Choosing Side Chains for a Nanobody on a RelE/ParE Family Toxin

The most distinctive residue at this site is a valine that the binder holds mainly by its backbone. It sits in a strand of the target, and the binder's longest loop runs alongside that strand and hydrogen-bonds to it, backbone to backbone, almost as if adding a strand of its own. Around this valine lie greasy side chains from the strand and a neighboring helix, and at the margins of the patch are charged ones, both acidic and basic. A good binder has to satisfy all three features.

The target is a type II toxin-antitoxin system toxin of the RelE/ParE family, from Bacteroidota; the sequence used may be a single domain of it.

Target sequence: MKRYTVVVSQTAERELSKLPARTVERIINVLKSLEQNPRPVSCRKLKGYKNLWRFRIGDYRVIYSIDDIILLVDVREAGHRKDIYNKL

The binder is a nanobody, a single antibody domain that contacts its target largely through three loops, CDR1, CDR2 and CDR3. Residues in both chains are numbered sequentially from the first one shown.

Starting nanobody sequence: QVQLVESGGGLVQPGGSLRLSCAASGFTYRILAMGWYRQAPGKQRELVARFYSDGDTEYADSVKGRFTISGDNAKNTVYLQMNSLKPEDTAVYYCNAWTKLGPDINIYVSYWGQGTQVTVSS

Predicted structure:
Amino acid sequence: MKRYTVVVSQTAERELSKLPARTVERIINVLKSLEQNPRPVSCRKLKGYKNLWRFRIGDYRVIYSIDDIILLVDVREAGHRKDIYNKL
Amino acid sequence: QVQLVESGGGLVQPGGSLRLSCAASGFTYRILAMGWYRQAPGKQRELVARFYSDGDTEYADSVKGRFTISGDNAKNTVYLQMNSLKPEDTAVYYCNAWTKLGPDINIYVSYWGQGTQVTVSS
Repeated sequence: MKRYTVVVSQTAERELSKLPARTVERIINVLKSLEQNPRPVSCRKLKGYKNLWRFRIGDYRVIYSIDDIILLVDVREAGHRKDIYNKL
Repeated sequence: QVQLVESGGGLVQPGGSLRLSCAASGFTYRILAMGWYRQAPGKQRELVARFYSDGDTEYADSVKGRFTISGDNAKNTVYLQMNSLKPEDTAVYYCNAWTKLGPDINIYVSYWGQGTQVTVSS
């Protein structure tokens, strides 16, 4: 059974610290589940980017990448969906 | 606040050696792993080597047999011994560390150093 290491970038960690507490709790629960399944049906691959995926919680989204060789989920960004697209 | 301090970069001739060091400080929760990435001009940052707190290691194929990563968990320090250096090893080398996000959570935060230049040229 493959287990992925879920790692949050400094940028994403700072962004999470600014979000409402209930939203952060929901995001953390999804991140925990990525350890076992990095490609759940609720997540979508971003077009035009290699190995970038996203999931949404309300008006917020989380962008992450997957490396199947070293079993790594790398959380790149988290924030209000209008703000994230401007940073990619 | 977590800080990573890198040292040991420089200019070296092909076939030469360098030893990089990186010390972590200011972390609240356990460090799972420390490692080295590199980025050459016009290229994406790539993993070079990683040292896990349990002693496991990972290497990029391009450096296997030439580079050795080691760590001192008591000092939260990782070392990269780079032997048989080639011009294609020229890059900025970045230290990376993964620390736990919280005491009961198996999610980690990734921290980066400022980078140290390694130049292999005659």

The valine is target Val8. In the starting design, the backbones of binder Tyr108 and Ser110 both hydrogen-bond to it; Tyr108 also bonds in this way to target Val6, and Ser110 to target Gln10. The rest of CDR3 surrounds this core. Binder Trp98 covers target Thr5, Val7 and Leu72, Ile107 sits against target Val6, Ile28 and Leu31, Ile105 lies on target Lys32, Val109 on target Glu13, and Tyr111 on target Gln10. The structures described here are models, and whether each change helps or hurts binding is likewise a computed prediction that no experiment has tested. Each mutant is compared with the reference, which is the best-ranked design at that point.

The mutant N106Y+S110N changes two CDR3 positions, and it underperforms the reference in silico. Asn106 only grazes target Val6, while Ser110 supplies backbone hydrogen bonds to target Val8 and Gln10. The model gives no reliable placement for either new side chain, so the contacts cannot say which mutation does the harm. One possible reason is that the much bulkier tyrosine fits poorly in this closely paired stretch. The reference is unchanged.

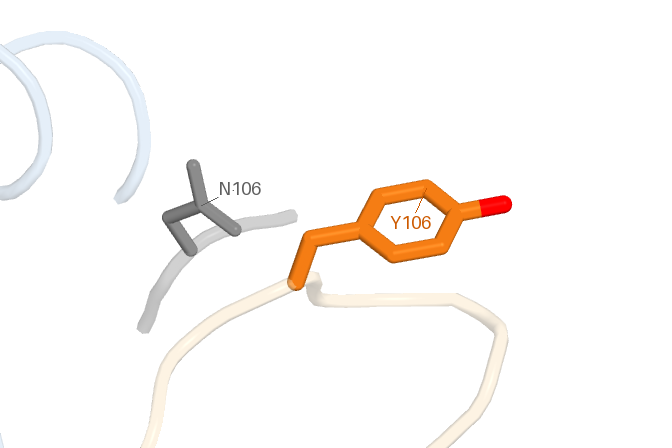
N106Y laid onto the earlier design's pose, with the old side chain gray and the new one orange; target residues are blue in these close-ups, but none is near enough to be drawn here. These views use one predicted model apiece and draw its polar contacts as dashes; only those that persist from model to model count as bonds in the text.

Y108I replaces the tyrosine at the center of the strand pairing, and the mutant underperforms the reference in silico. Tyr108 lays its ring against target Thr5 while its backbone bonds to target Val6 and Val8. Isoleucine could in principle keep the backbone bonds, but it has neither an aromatic ring nor a hydroxyl, and that loss probably matters. The modelled position of Ile108 is too uncertain to show which contacts survive. The reference stays as it was.

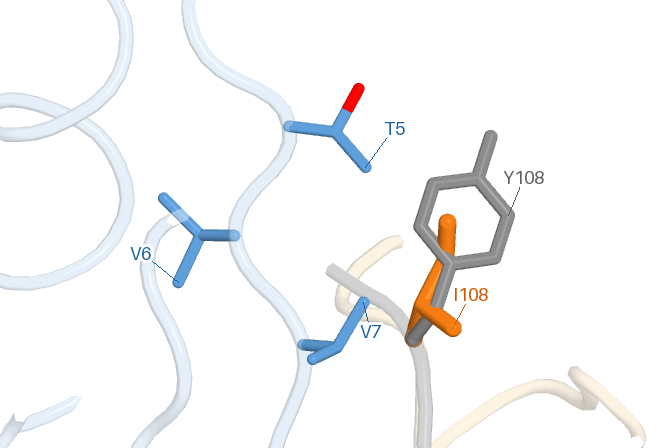
Y108I, with target Thr5, Val6 and Val7.

L101I+I107P alters two greasy CDR3 residues, and in silico it falls short of the reference. Leu101 makes only slight contact with target Glu13 and Ile28, whereas Ile107 is well buried against Val6, Ile28 and Leu31. Neither replacement is placed with confidence. Proline is the more drastic change, since it is rigid and has no backbone N–H to donate, and it may disturb the loop; even so, the pair was tested only together. The reference is kept.

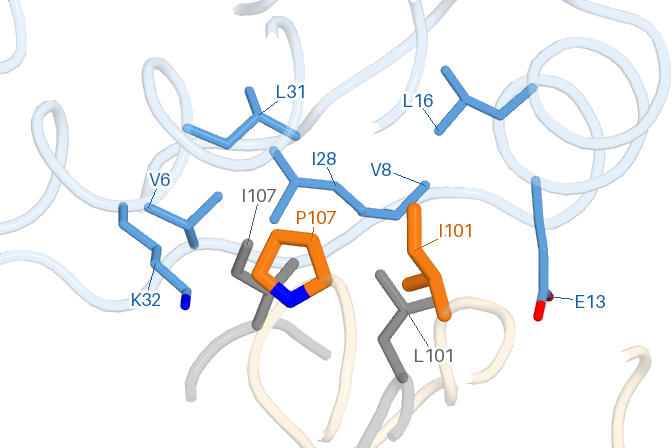
I107P and L101I, with target Val6, Val8, Glu13, Leu16, Ile28, Leu31 and Lys32.

I105D+S110E brings two acidic residues into CDR3, and the mutant performs about as well as the reference in silico. Ile105 rests on target Lys32, and Asp105 exchanges that greasy contact for a salt bridge with the same lysine. Glu110 keeps the backbone bond to target Val8 and touches Val7, but the bond to Gln10 is gone, and the new acid lies near target Asp74, which is also negative. Ile107 loses its contact with target Val6 as well. The gains and losses may simply offset each other. With no improvement, the reference is not replaced.

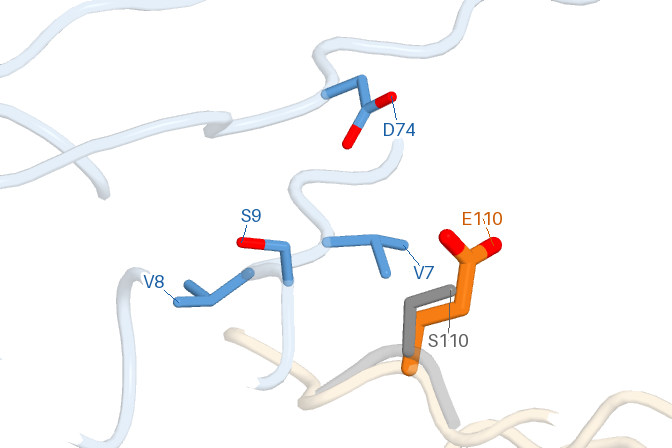
S110E, with target Val7, Val8, Ser9 and Asp74.

I105Q tests the same position alone, with a polar, uncharged side chain. It too is level with the reference in silico. Where Ile105 sits firmly on target Lys32, Gln105 makes only light contact with Lys32 and Ile28. A weaker contact with no predicted penalty suggests that this position, near a lysine, contributes little through greasiness alone. The reference remains in place.

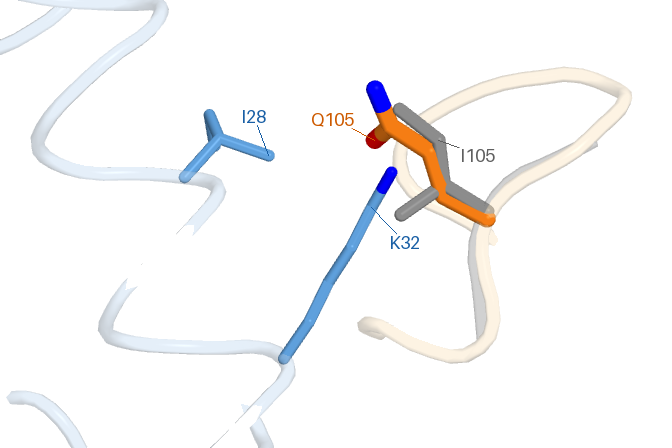
I105Q, with target Ile28 and Lys32.

R50K+Y108F pairs a CDR2 mutation with a return to the central tyrosine, and the result underperforms the reference in silico. Arg50 has no steady contact with the target, so the model offers no direct role for it. Phe108 retains the aromatic ring of Tyr108 but drops the hydroxyl, which may be part of what the position needs. Neither new residue is confidently placed, and the loss cannot be assigned to one mutation. The reference carries on unchanged.

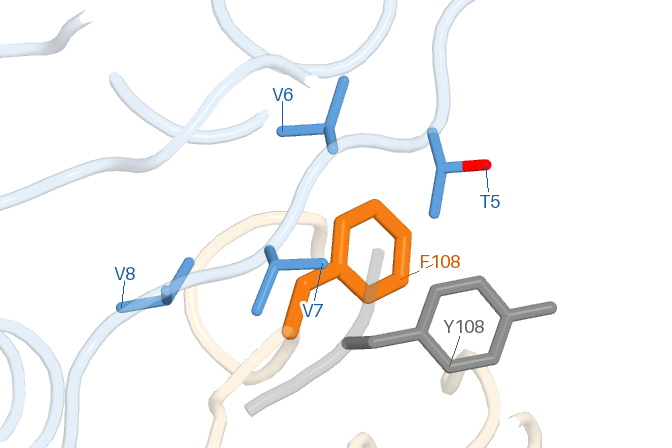
Y108F laid onto the earlier design's pose, with target Thr5, Val6, Val7 and Val8.

E58Y+I107V joins a CDR2 mutation to a slight trimming in CDR3, and this mutant outperforms the reference in silico. Glu58 has no steady partner on the target, while Tyr58 settles against target Ile70, a match that plausibly suits a large aromatic side chain better than a charged one. Val107, one carbon smaller than Ile107, gives up Val6 and Ile28 but keeps Leu31 and gains contact with Lys32. The two mutations arrive together, so their shares are unknown. Both are carried forward in the new reference.

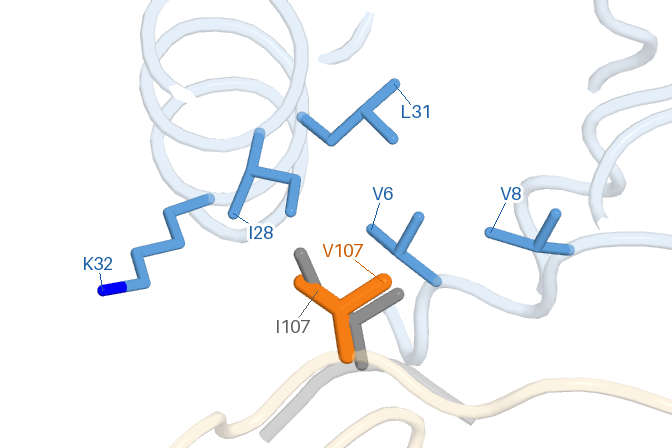
I107V, with target Val6, Val8, Ile28, Leu31 and Lys32.

N106K+V109M makes two CDR3 side chains longer, and it underperforms the reference in silico by a wide margin. In the reference, Asn106 skims target Arg3 and Glu35, and Val109 lies against Glu13. Lys106 would bring a positive charge close to Arg3, also positive, although Glu35 is nearby to attract it. Met109 is longer and more flexible than valine. Neither is reliably placed, so the cause of the large loss stays open. The reference does not change.

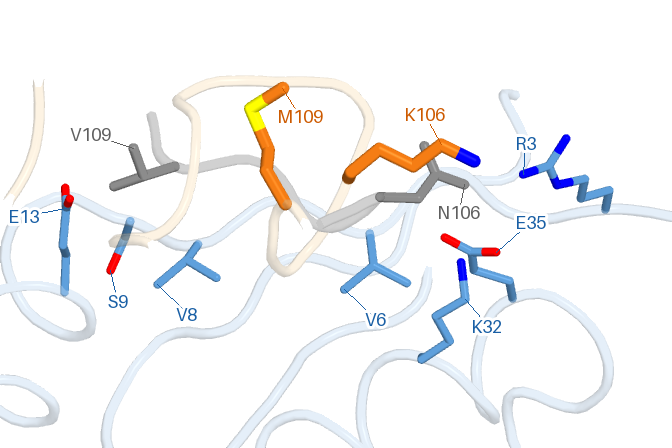
N106K and V109M, with target Arg3, Val6, Val8, Ser9, Glu13, Lys32 and Glu35.

V109I adds a single carbon at the position facing target Glu13, and the mutant underperforms the reference in silico. Val109 makes a modest contact with the nonpolar part of Glu13. Ile109 is equally greasy and only a little larger, yet the model does not place it with confidence. The contacts do not explain the loss. The reference is retained.

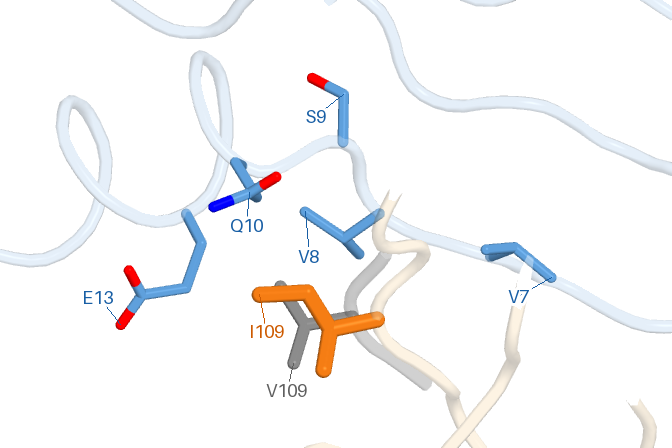
V109I, with target Val7, Val8, Ser9, Gln10 and Glu13.

G102R puts a long, positively charged side chain where CDR3 has none, and it outperforms the reference in silico by a wide margin. Gly102 has no steady contact with the target. Arg102 forms a salt bridge with target Glu25 and lies along Ile28, and the neighboring Leu101 now sits firmly against Glu13. The likeliest reason is charge: an acid on the target that had no partner now has one. Since this is a single mutation, the predicted gain belongs to it. G102R joins the reference.

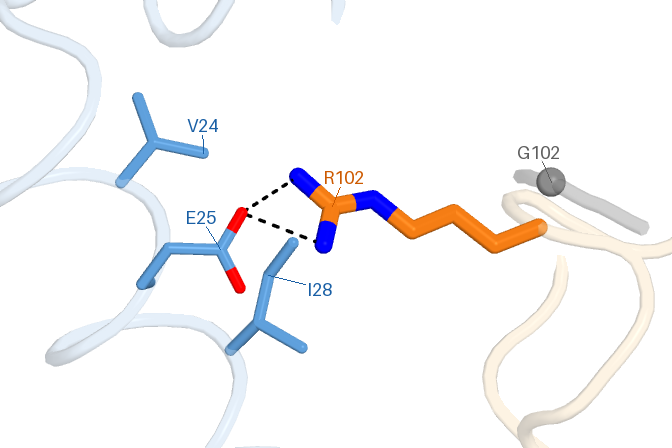
G102R, with target Val24, Glu25 and Ile28.

N106T exchanges one small polar residue for another, and the mutant underperforms the reference in silico. Asn106 only brushes target Val6 and Glu35, whereas Thr106 gains a hydrogen bond with Glu35. On contacts alone this looks like an improvement, so they do not account for the result. It is a useful reminder that an added hydrogen bond need not mean better predicted binding. Asn106 stays in the reference.

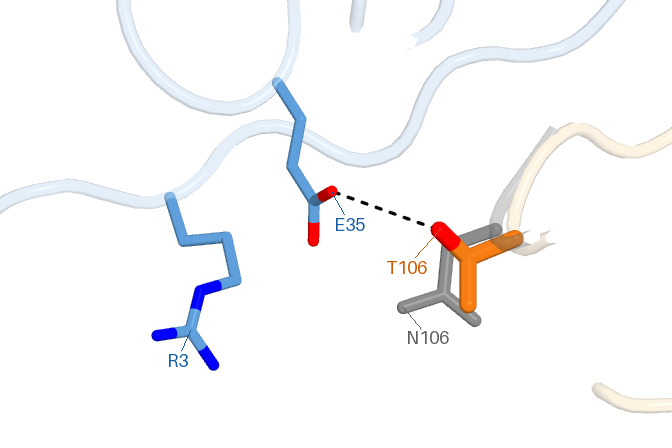
N106T, with target Arg3 and Glu35.

V107E+Y108L changes two neighbors at the heart of CDR3, and in silico it falls far below the reference. Val107 packs against target Leu31 and Lys32; Tyr108 covers Thr5 and Val7 while its backbone bonds to Val6 and Val8. Glu107 would set a charge beside Leu31, even if Lys32 could partly compensate, and Leu108 removes the aromatic ring. Both changes plausibly hurt, but neither is isolated, and the model cannot place either residue reliably. The reference holds.

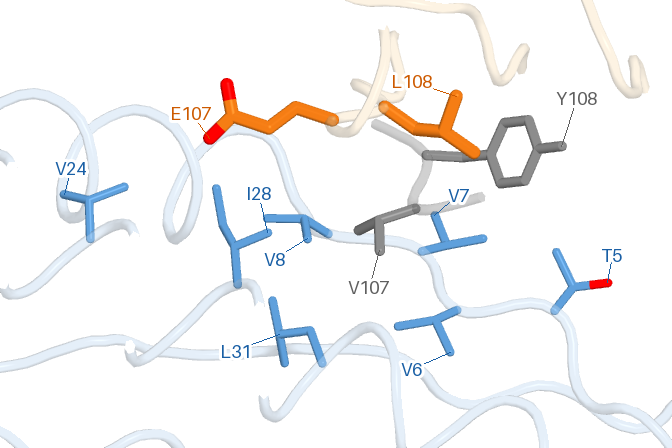
Y108L and V107E laid onto the earlier design's pose, with target Thr5, Val6, Val7, Val8, Val24, Ile28 and Leu31.

L101D replaces a greasy CDR3 residue with an acid, and the mutant underperforms the reference in silico by a wide margin. Leu101 lies against target Glu13 and Ile28. Aspartate would face a glutamate of the same charge and an isoleucine that offers it nothing polar, which probably explains the drop, although its modelled position is not reliable. The reference keeps Leu101.

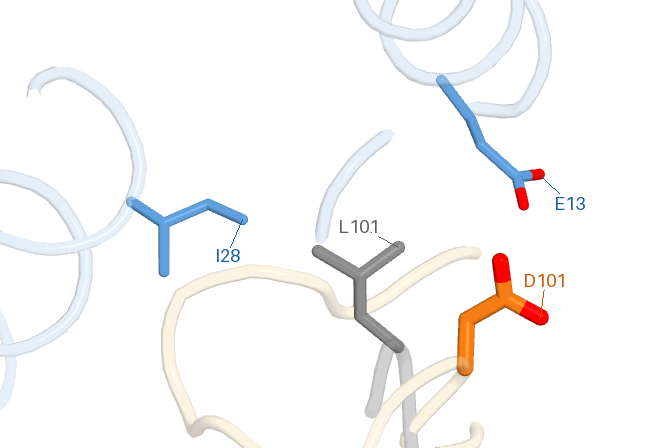
L101D laid onto the earlier design's pose, with target Glu13 and Ile28.

Y58V returns to the CDR2 position on its own, and the mutant underperforms the reference in silico. Tyr58 rests on target Ile70; Val58 is too short to hold a steady contact there. The contact between Leu101 and Glu13 disappears as well. Valine is greasy too, so size, or the aromatic ring, seems to be what counts. Tyr58 remains in the reference.

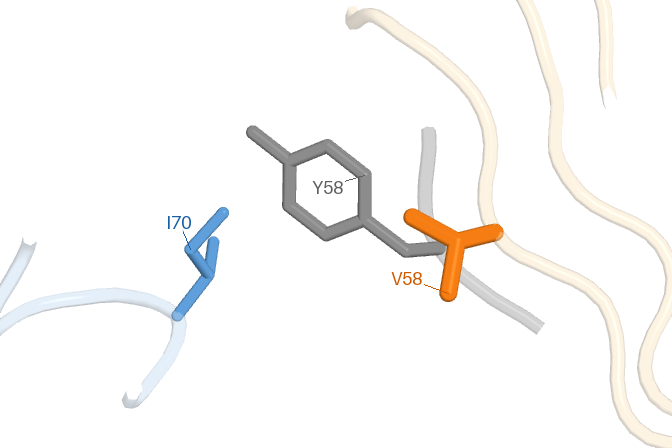
Y58V, with target Ile70.

W98K+I105W removes one tryptophan from CDR3 and adds another seven positions along, and the mutant falls far short of the reference in silico. Trp98 covers target Thr5, Val7 and Leu72, a mostly greasy patch where a lysine's charge would be poorly matched. Trp105 would sit by target Lys32. Neither new residue is confidently placed, and although the loss of Trp98 is the likelier culprit, the pair does not prove it. The reference is unaltered.

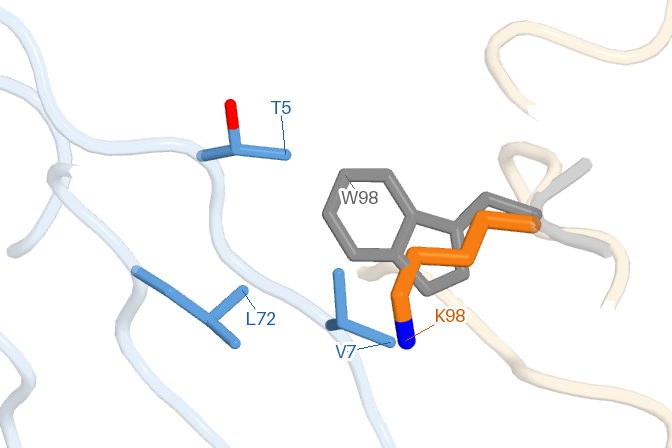
W98K laid onto the earlier design's pose, with target Thr5, Val7 and Leu72.

R50M exchanges the CDR2 arginine for an uncharged side chain, and it underperforms the reference in silico. Neither Arg50 nor Met50 has a steady contact with the target, so the interface offers no explanation. Arg50 may act indirectly, but nothing here shows how. It stays in the reference.

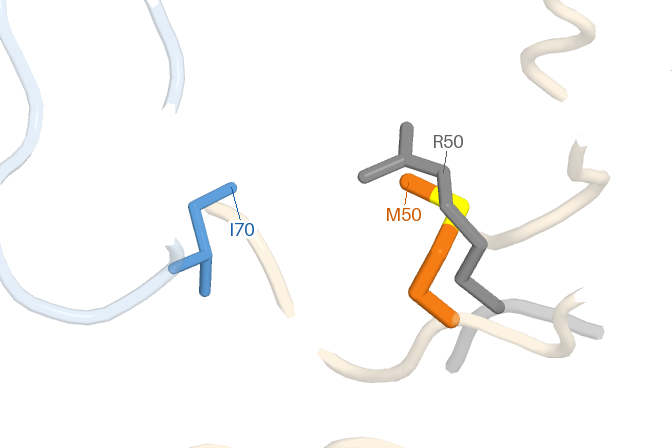
R50M, with target Ile70.

L32Y+V109I combines a CDR1 mutation with the isoleucine already tried at position 109, and this mutant outperforms the reference in silico. Leu32 and Tyr32 both touch target Thr5 only lightly, and Val109 and Ile109 both lie against Glu13, while Leu101 loses its contact with Glu13. None of this accounts for the gain. V109I underperformed alone in an earlier reference, before Tyr58, Val107 and Arg102 were present, so either Tyr32 or the changed surroundings could make the difference. Both mutations enter the reference.

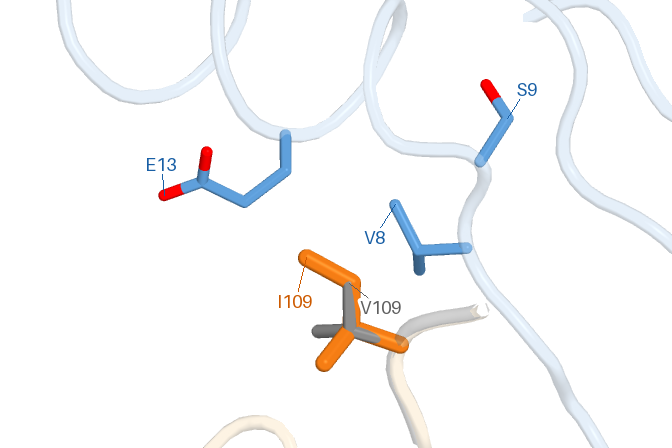
V109I, with target Val8, Ser9 and Glu13.

That reference is the overall best design. It carries L32Y, E58Y, G102R, I107V and V109I, outperforms the starting nanobody in silico by a wide margin, and has an interface modelled with confidence.

Final nanobody sequence: QVQLVESGGGLVQPGGSLRLSCAASGFTYRIYAMGWYRQAPGKQRELVARFYSDGDTYYADSVKGRFTISGDNAKNTVYLQMNSLKPEDTAVYYCNAWTKLRPDINVYISYWGQGTQVTVSS

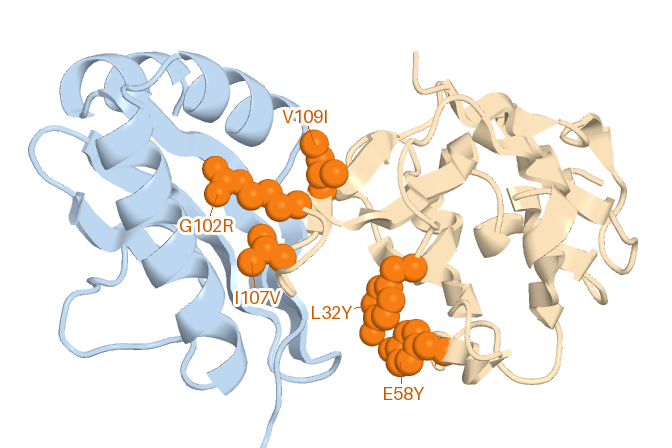
The whole final complex, with the target pale blue, the binder pale orange, and the side chains that differ from the start shown as orange spheres.

What this target wants, as far as the predictions show, is a CDR3 that pairs with its strand and places the right side chains around it. At binder position 108 they favor tyrosine: isoleucine alone does worse, and phenylalanine and leucine do worse in combinations. Serine at 110 keeps a backbone bond to target Val8, and Trp98 provides a broad aromatic cover for Thr5, Val7 and Leu72. The clearest gain is an arginine at 102, which answers target Glu25. Position 58 favors a tyrosine against Ile70, with help from framework Leu47, and a short valine there is not enough.

Position 101 favors a greasy leucine and strongly disfavors an acid near Glu13. Position 107 seems to suit a small, branched, greasy residue, with proline and glutamate both appearing in losing pairs. Position 105, over Lys32, is forgiving: glutamine is neutral alone, and aspartate is neutral alongside S110E. Asn106 and Arg50 are best left alone, though their contacts do not say why, and isoleucine at 109 is favored only in the later setting, together with Tyr32. The predictions advise against putting acids beside the target's own acids, charges on its greasy patch, or trust in a new contact simply because it appears in the model.